The target is the archaeal TATA-box-binding protein: MKRINFRIENIVASANLGMELDLYTLGKKLANVEYEPEQFPGAILKLRNPRASLLLFKNGKIICTGCRTEKEVRKAINQAVAILRKAQKK

The starting nanobody is: QVQLQESGGGLVQAGGSLRLSCAASGNSSELYFIGWYRQAPGKEREFVAGIFFQITYEADSVKGRFTISRDNAKNTVYLQMNSLKPEDTAVYYCAAFNFFTAKPYWGQGTQVTVSS

Backbone model:
């Protein structure tokens, strides 16, 4: 049987953090968060290890892009949750 | 690149319904966040609703009344507008956001007028 070779180039995953996100404050506090609401209603959090871009919405929904394995997706989301929880504590 | 054409605007009475369409052309249009924005005369443009794959987000001002959906076979995003109010009167724009460039691409707009 002849196999078709393929490569996963990108995994798009979503999650709901169950909490509201203050995108304005996150964009001001965190150097790796971009928030331009006139162009995009969410904020963009960029991670380096694993390399990922996470779209953050005010209602706590997030979209993780740029990972190539499920393990990387889990690491990226866990990392983002830790960052966001810390930044939103008083 | 993606190109966007809005349609489906018009005059409708308050309490009525209207469905806007945003036809996207170009390869891999489903890889963009597609959003609807509106601008009333003398006001700033505001976000209405958006969709990326199966993930949707509606602005608080329209939540429960407007629903965004996508037909990937037609490369078309729909905005179903129910329970329309005069304050929904605006030009509605479709926009595509490319995460790599962080810049939206705008359609030409379609007028929605809600009369009492």
């Amino acid at each position: 049987m002849k196999r078709i070779n393929f490569r996963i180039e990108n995994i798009v995953a979503s999650a709901n953090l169950g909490m509201e996100l203050d995108l304005y404050t996150l964009g001001k506090k965190l150097a790796n968060v971009e928030y331009e609401p006139e162009q995009f209603p969410g904020a963009i959090l960029k991670l380096r290890n694993p390399r990922a871009s996470l779209l953050l919405f005010k209602n706590g929904k997030i979209i993780c892009t740029g990972c190539r394995t499920e393990k990387e997706v889990r690491k990226a989301i866990n990392q983002a949750v830790a960052i966001l929880r810390k930044a939103q504590k008083k | 690149q993606v190109q966007l054409q809005e349609s489906g605007g018009g005059l409708v009475q308050a309490g009525g319904s209207l469905r806007l369409s945003c036809a996207a052309s170009g390869n891999s249009s489903e890889l963009y966040f597609i959003g609807w924005y509106r601008q009333a005369p003398g006001k700033e443009r505001e976000f209405v609703a958006g969709i990326f794959f199966q993930i949707t987000y509606e602005a608080d001002s329209v939540k429960g009344r407007f629903t965004i959906s996508r037909d990937n076979a037609k490369n078309t995003v729909y905005l179903q507008m129910n329970s329309l109010k005069p304050e929904d009167t605006a030009v509605y724009y479709c926009a595509a956001f490319n995460f790599f460039t962080a810049k939206p691409y705008w359609g030409q707009g379609t007028q929605v007028t809600v009369s009492s």

Every structure and effect described here comes from computational prediction, not measurement.

We begin with p.Phe33Ser + p.Ile55Arg + p.Pro104Ala in the nanobody. Phe33 in CDR1 rests on target Phe40, Pro41 and Phe57, Ile55 in CDR2 meets target Ser14 and Ile63, and Pro104 in CDR3 grazes target Gln39. With these substitutions, predicted binding roughly matches the parent sequence, which stays. Ser33 loses contact, but the pose shifts, Arg55 hydrogen-bonds to target Ser14 and binder Phe52 reaches target Pro41 and Phe57, perhaps compensating.

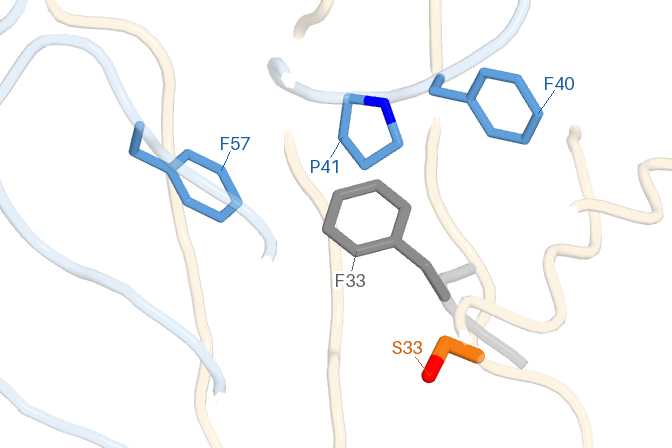
p.Phe33Ser, old side chain gray and new orange, with target Phe40, Pro41 and Phe57 in blue. Here and below, any dashes link polar atoms that lie close in one sampled model; the text goes by what most predictions agree on, which may be fewer bonds.

In p.Phe33Trp + p.Phe97Lys + p.Ala102Leu, the same CDR1 ring changes alongside two CDR3 residues: Phe97, against target Phe40 and Ile44, and Ala102, which has no stable partner. This variant is predicted to bind far more tightly and becomes the parent sequence. Trp33 covers target Phe40 and Pro41, Lys97 forms a salt bridge to target Glu34 and a hydrogen bond to Gln39, and Leu102 meets target Glu34 and Ile44. Adding polar partners while keeping hydrophobic cover may explain the gain, though no substitution is isolated.

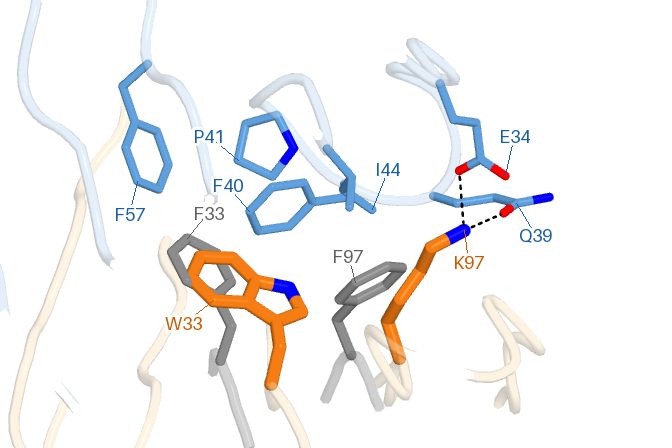
p.Phe33Trp + p.Phe97Lys near target Glu34, Gln39, Phe40 and Pro41.

Next, p.Trp33Phe + p.Phe53Leu + p.Phe99Leu shrinks Trp33, Phe53 on target Val12, and Phe99, which touches target Phe40, Ile44 and Leu55 and makes a backbone hydrogen bond to Ser53. In predicted binding, this is a large step backward. Leu53 only brushes target Val12, Leu99 settles on target Val12, Leu55 and Thr65, and binder Lys97 loses its salt bridge. Trimming several aromatics together may loosen the fit.

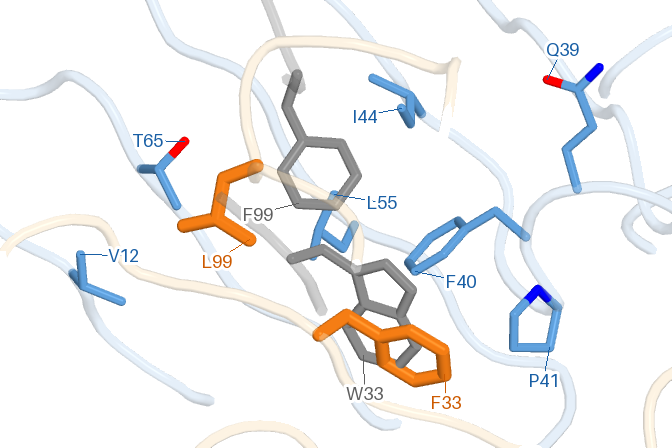
p.Phe99Leu + p.Trp33Phe near target Val12, Phe40, Pro41 and Leu55.

The variant p.Phe52Val + p.Lys97Leu + p.Phe99Thr replaces Phe52, spread across target Val12, Leu55, Ile63 and Thr65, along with the salt-bridging lysine and Phe99. The parent sequence is expected to remain much the better binder. Val52 keeps only target Ile63, Thr99 only target Leu55, and Leu97 trades polar bonds for contact with target Phe40. Lost packing and lost charge pairing probably both contribute.

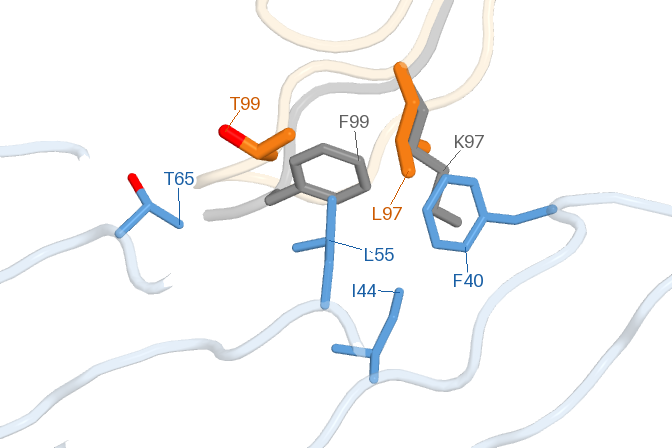
p.Phe99Thr + p.Lys97Leu near target Phe40, Ile44 and Leu55, with the old binder superposed on the new pose.

With p.Trp33Val + p.Phe99Tyr + p.Phe100Trp, the changes extend to CDR3 Phe100, which lies along target Ala52, Ser53, Thr65 and Gly66 and makes a backbone hydrogen bond to Lys46. Modelled binding is far looser. No reliable pose emerges, so contacts cannot tell us why.

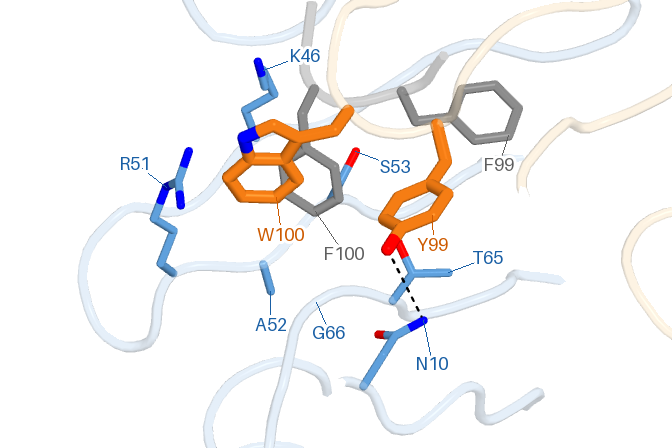
p.Phe100Trp + p.Phe99Tyr near target Lys46, Ala52, Ser53 and Thr65.

In p.Tyr57Met + p.Phe99Tyr + p.Phe100Tyr, both CDR3 rings gain hydroxyls, and CDR2 gives up a ring touching target Pro41 and Phe57. For predicted binding, this is a large loss. Again the nanobody cannot be placed confidently, leaving the cause open.

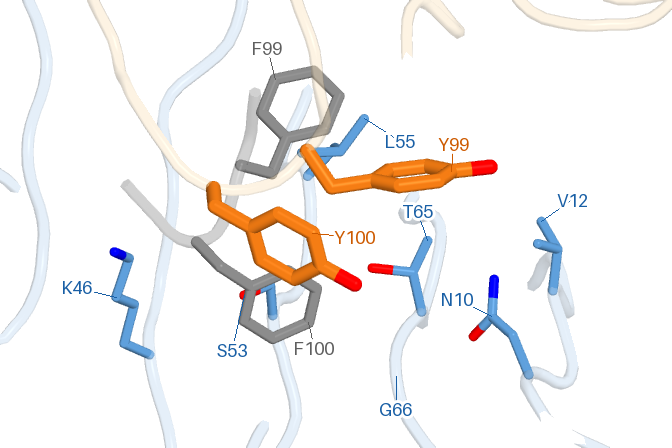
p.Phe100Tyr + p.Phe99Tyr near target Lys46, Ser53, Leu55 and Thr65.

The single substitution p.Ile55Phe enlarges a CDR2 residue resting on target Ile63. If it is made, the parent sequence is predicted to be the better binder. Phe55 reaches target Phe57, Lys61 and Ile63, but binder Lys97 loses both polar contacts and Phe99 its backbone hydrogen bond. Bulk here seems to buy local packing at CDR3's expense.

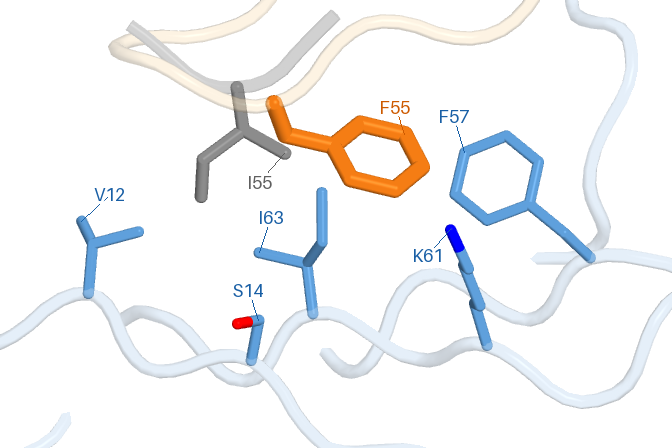
p.Ile55Phe near target Phe57, Lys61 and Ile63.

Then p.Phe99Leu + p.Phe100Leu + p.Leu102Ile makes the neighboring CDR3 rings aliphatic and reshapes the leucine on target Glu34 and Ile44. The computed result is a looser binder. Leu99 retains only target Leu55, Ile102 only target Glu34, and Leu100 has no lasting contact, suggesting that the loop now covers too little surface.

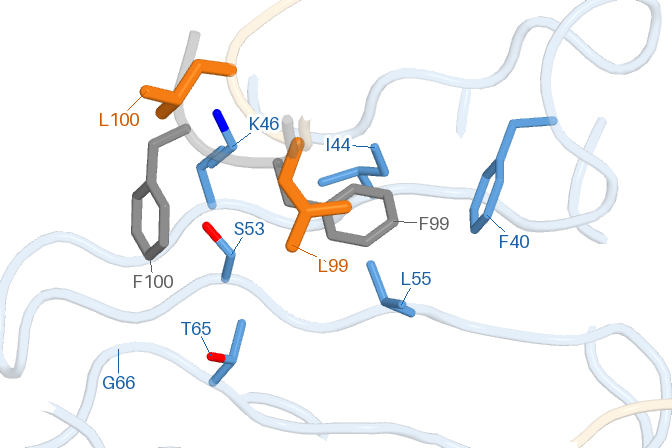
p.Phe99Leu + p.Phe100Leu near target Phe40, Ile44, Ser53 and Leu55.

The variant p.Thr56Tyr + p.Tyr57Met + p.Leu102Gly alters Thr56, which skims target Lys61, and removes the Tyr57 ring from target Pro41 and Phe57 and the leucine from target Glu34 and Ile44. In predicted binding, it falls far behind. There is no trustworthy pose from which to assign a cause.

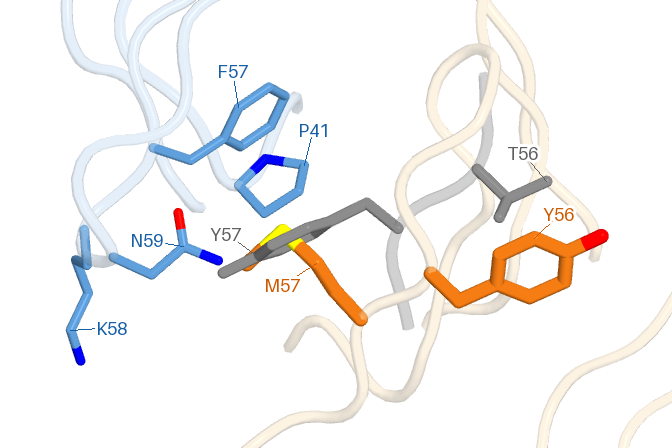
p.Tyr57Met + p.Thr56Tyr near target Pro41, Phe57, Lys58 and Asn59.

In p.Phe52Ile + p.Ile55Asp + p.Phe99Leu, two CDR2 residues sharing target Ile63 change with the ring on target Phe40, Ile44 and Leu55. Together they are predicted to outperform the parent sequence, and all are carried forward. The pose shifts: Ile52 holds target Ile63, Asp55 forms a salt bridge with target Lys61, and Leu99 meets target Val12 while making a backbone hydrogen bond to Thr65. Binder Lys97 loses its bridge, so that pairing appears dispensable here. The new charge pair and seating may explain why Leu99, previously seen in weaker variants, is now accommodated.

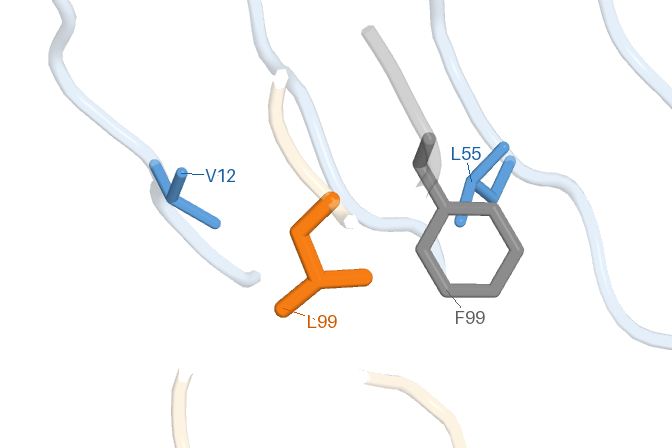
p.Phe99Leu near target Val12 and Leu55, with the old binder superposed on the new pose.

Next, p.Trp33Phe + p.Ile52Leu + p.Leu99Gln changes Trp33, now on target Phe40, Pro41 and Phe57, and the aliphatic partners of target Ile63 and Val12. Binding is predicted to be far weaker, with no dependable pose. A polar amide may suit that valine poorly, but this is conjecture.

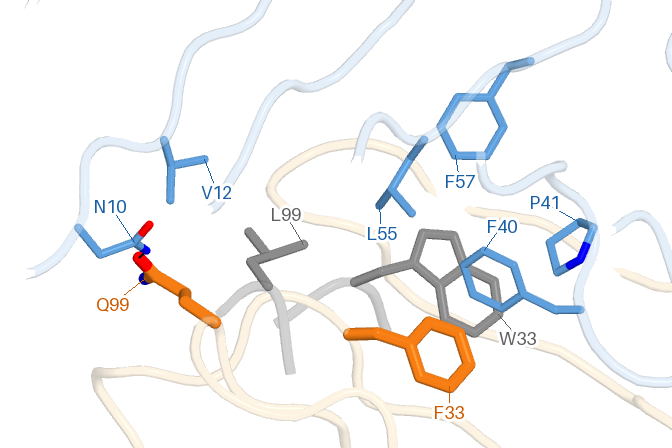
p.Leu99Gln + p.Trp33Phe near target Val12, Phe40, Pro41 and Phe57.

On its own, p.Trp33Val removes the indole from that same target patch. In modelled binding, this is a major setback. Val33 reaches only target Phe40, and the binder's framework Tyr37 loses its hydrogen bond to the backbone of target Pro37. Valine is probably too short to span this broad hydrophobic surface.

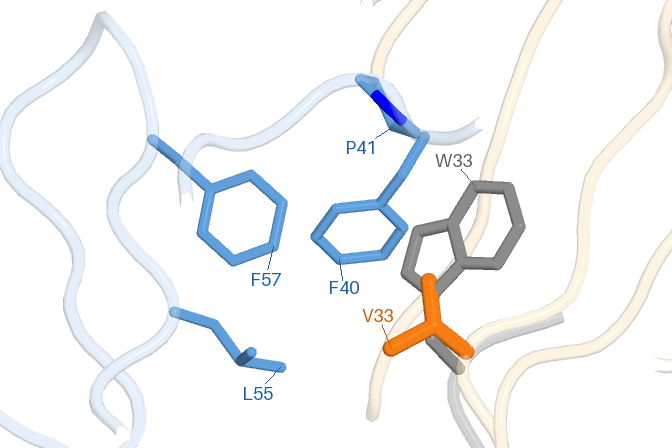
p.Trp33Val near target Phe40, Pro41, Leu55 and Phe57.

The substitution p.Phe53Leu replaces a CDR2 ring lying on target Val12, Ser14 and Ile63. With it, the nanobody is expected to bind better, and it becomes the parent sequence. Leu53 keeps only target Val12, while binder Ile52 gains target Phe57. The smaller side chain may let the loop settle; its earlier appearance involved another parent and two accompanying substitutions.

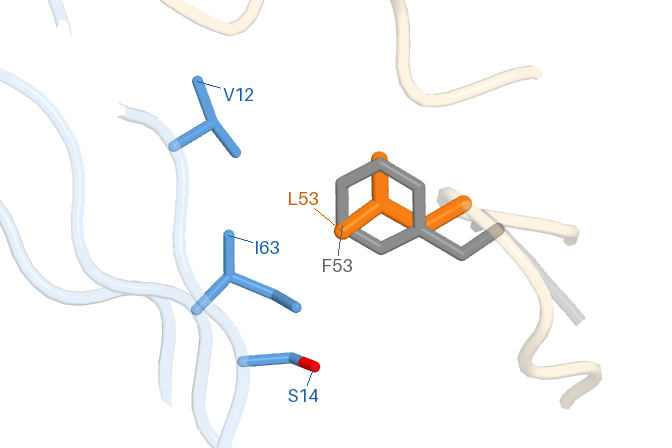
p.Phe53Leu near target Val12, Ser14 and Ile63.

The variant p.Gln54Gly + p.Lys103Arg + p.Pro104Asn changes CDR2 and CDR3 residues with no persistent target contact. Predicted binding is tighter, and all three are kept. Gly54 and Arg103 still lack partners and Asn104 merely grazes target Gln39, but the binder's framework Trp106 now hydrogen-bonds to that glutamine. Binder Ile52 and Leu102 lose some packing, so contacts explain little; altered loop flexibility may contribute.

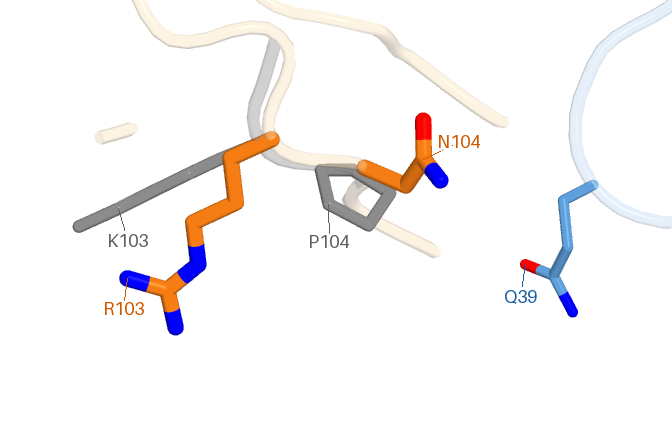
p.Pro104Asn + p.Lys103Arg near target Gln39.

With p.Tyr57Asp, a carboxylate replaces the ring against target Phe57. In predicted binding, this is neither a clear gain nor a loss, and the parent sequence stays. Asp57 makes no stable contact, but binder Trp33 and Ile52 take up target Phe57, plausibly covering for the tyrosine.

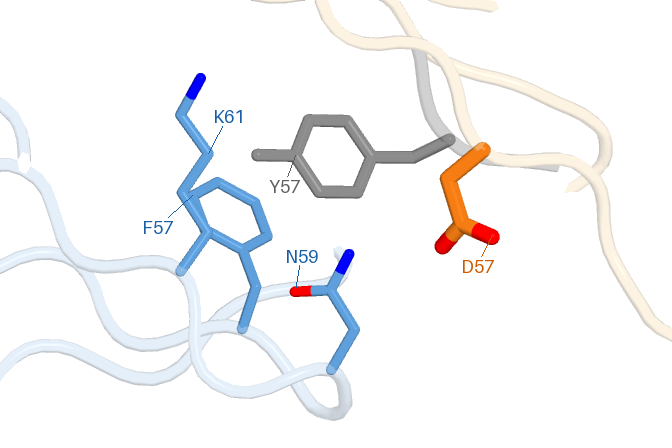
p.Tyr57Asp near target Phe57, Asn59 and Lys61.

In p.Leu31Lys + p.Leu99Tyr + p.Asn104Ile, CDR1 and CDR3 leucines on target Val12 change along with the asparagine beside target Gln39. The parent sequence is predicted to remain by far the better binder. Lys31 loses contact, although Tyr99 keeps the leucine's interactions and adds target Leu55, and Ile104 leans on target Gln39. Losing hydrophobic cover from CDR1 may matter, but the contacts hardly account for so large a drop.

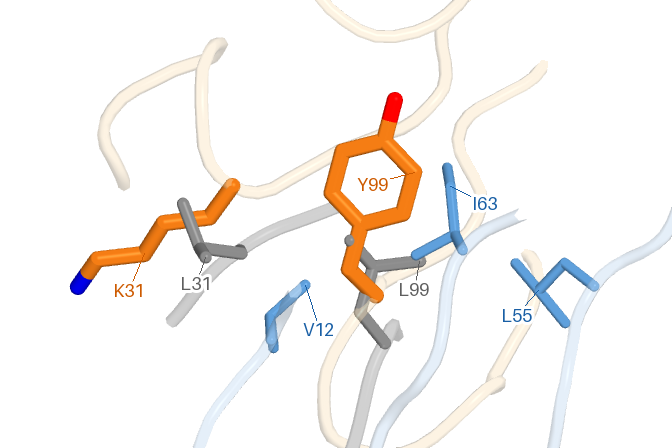
p.Leu99Tyr + p.Leu31Lys near target Val12, Leu55 and Ile63.

The best design overall, predicted to bind far better than the start, carries p.Phe33Trp + p.Phe52Ile + p.Phe53Leu + p.Gln54Gly + p.Ile55Asp + p.Phe97Lys + p.Phe99Leu + p.Ala102Leu + p.Lys103Arg + p.Pro104Asn.

Its sequence is: QVQLQESGGGLVQAGGSLRLSCAASGNSSELYWIGWYRQAPGKEREFVAGIILGDTYEADSVKGRFTISRDNAKNTVYLQMNSLKPEDTAVYYCAAKNLFTLRNYWGQGTQVTVSS

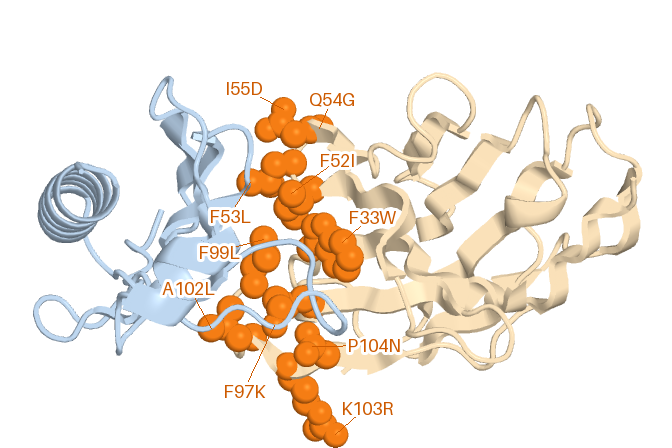
The final complex, target pale blue and binder pale orange, with side chains that differ from the start as orange spheres.

The predictions favor a binder with a large aromatic at position 33, tryptophan over target Phe40 and Pro41, supported by framework Tyr37 and Phe47. They favor medium aliphatic side chains at binder positions 31, 52, 53 and 99, around target Val12 and Ile63, with Phe100 retained against target Asn10. Polar contacts complete the interface: Asp55 pairs with target Lys61, Trp106 bonds to target Gln39, and Tyr37 and Arg45 bond to the target backbone. Binder Lys97 ends up against target Phe40, while Tyr57 appears replaceable.

The clearest things to avoid in the binder are valine at 33 and phenylalanine at 55, each tested alone. Polar side chains at 99, lysine at 31 and replacements of Phe100 also accompany weaker predicted binding, but only in combinations, so those warnings are less certain.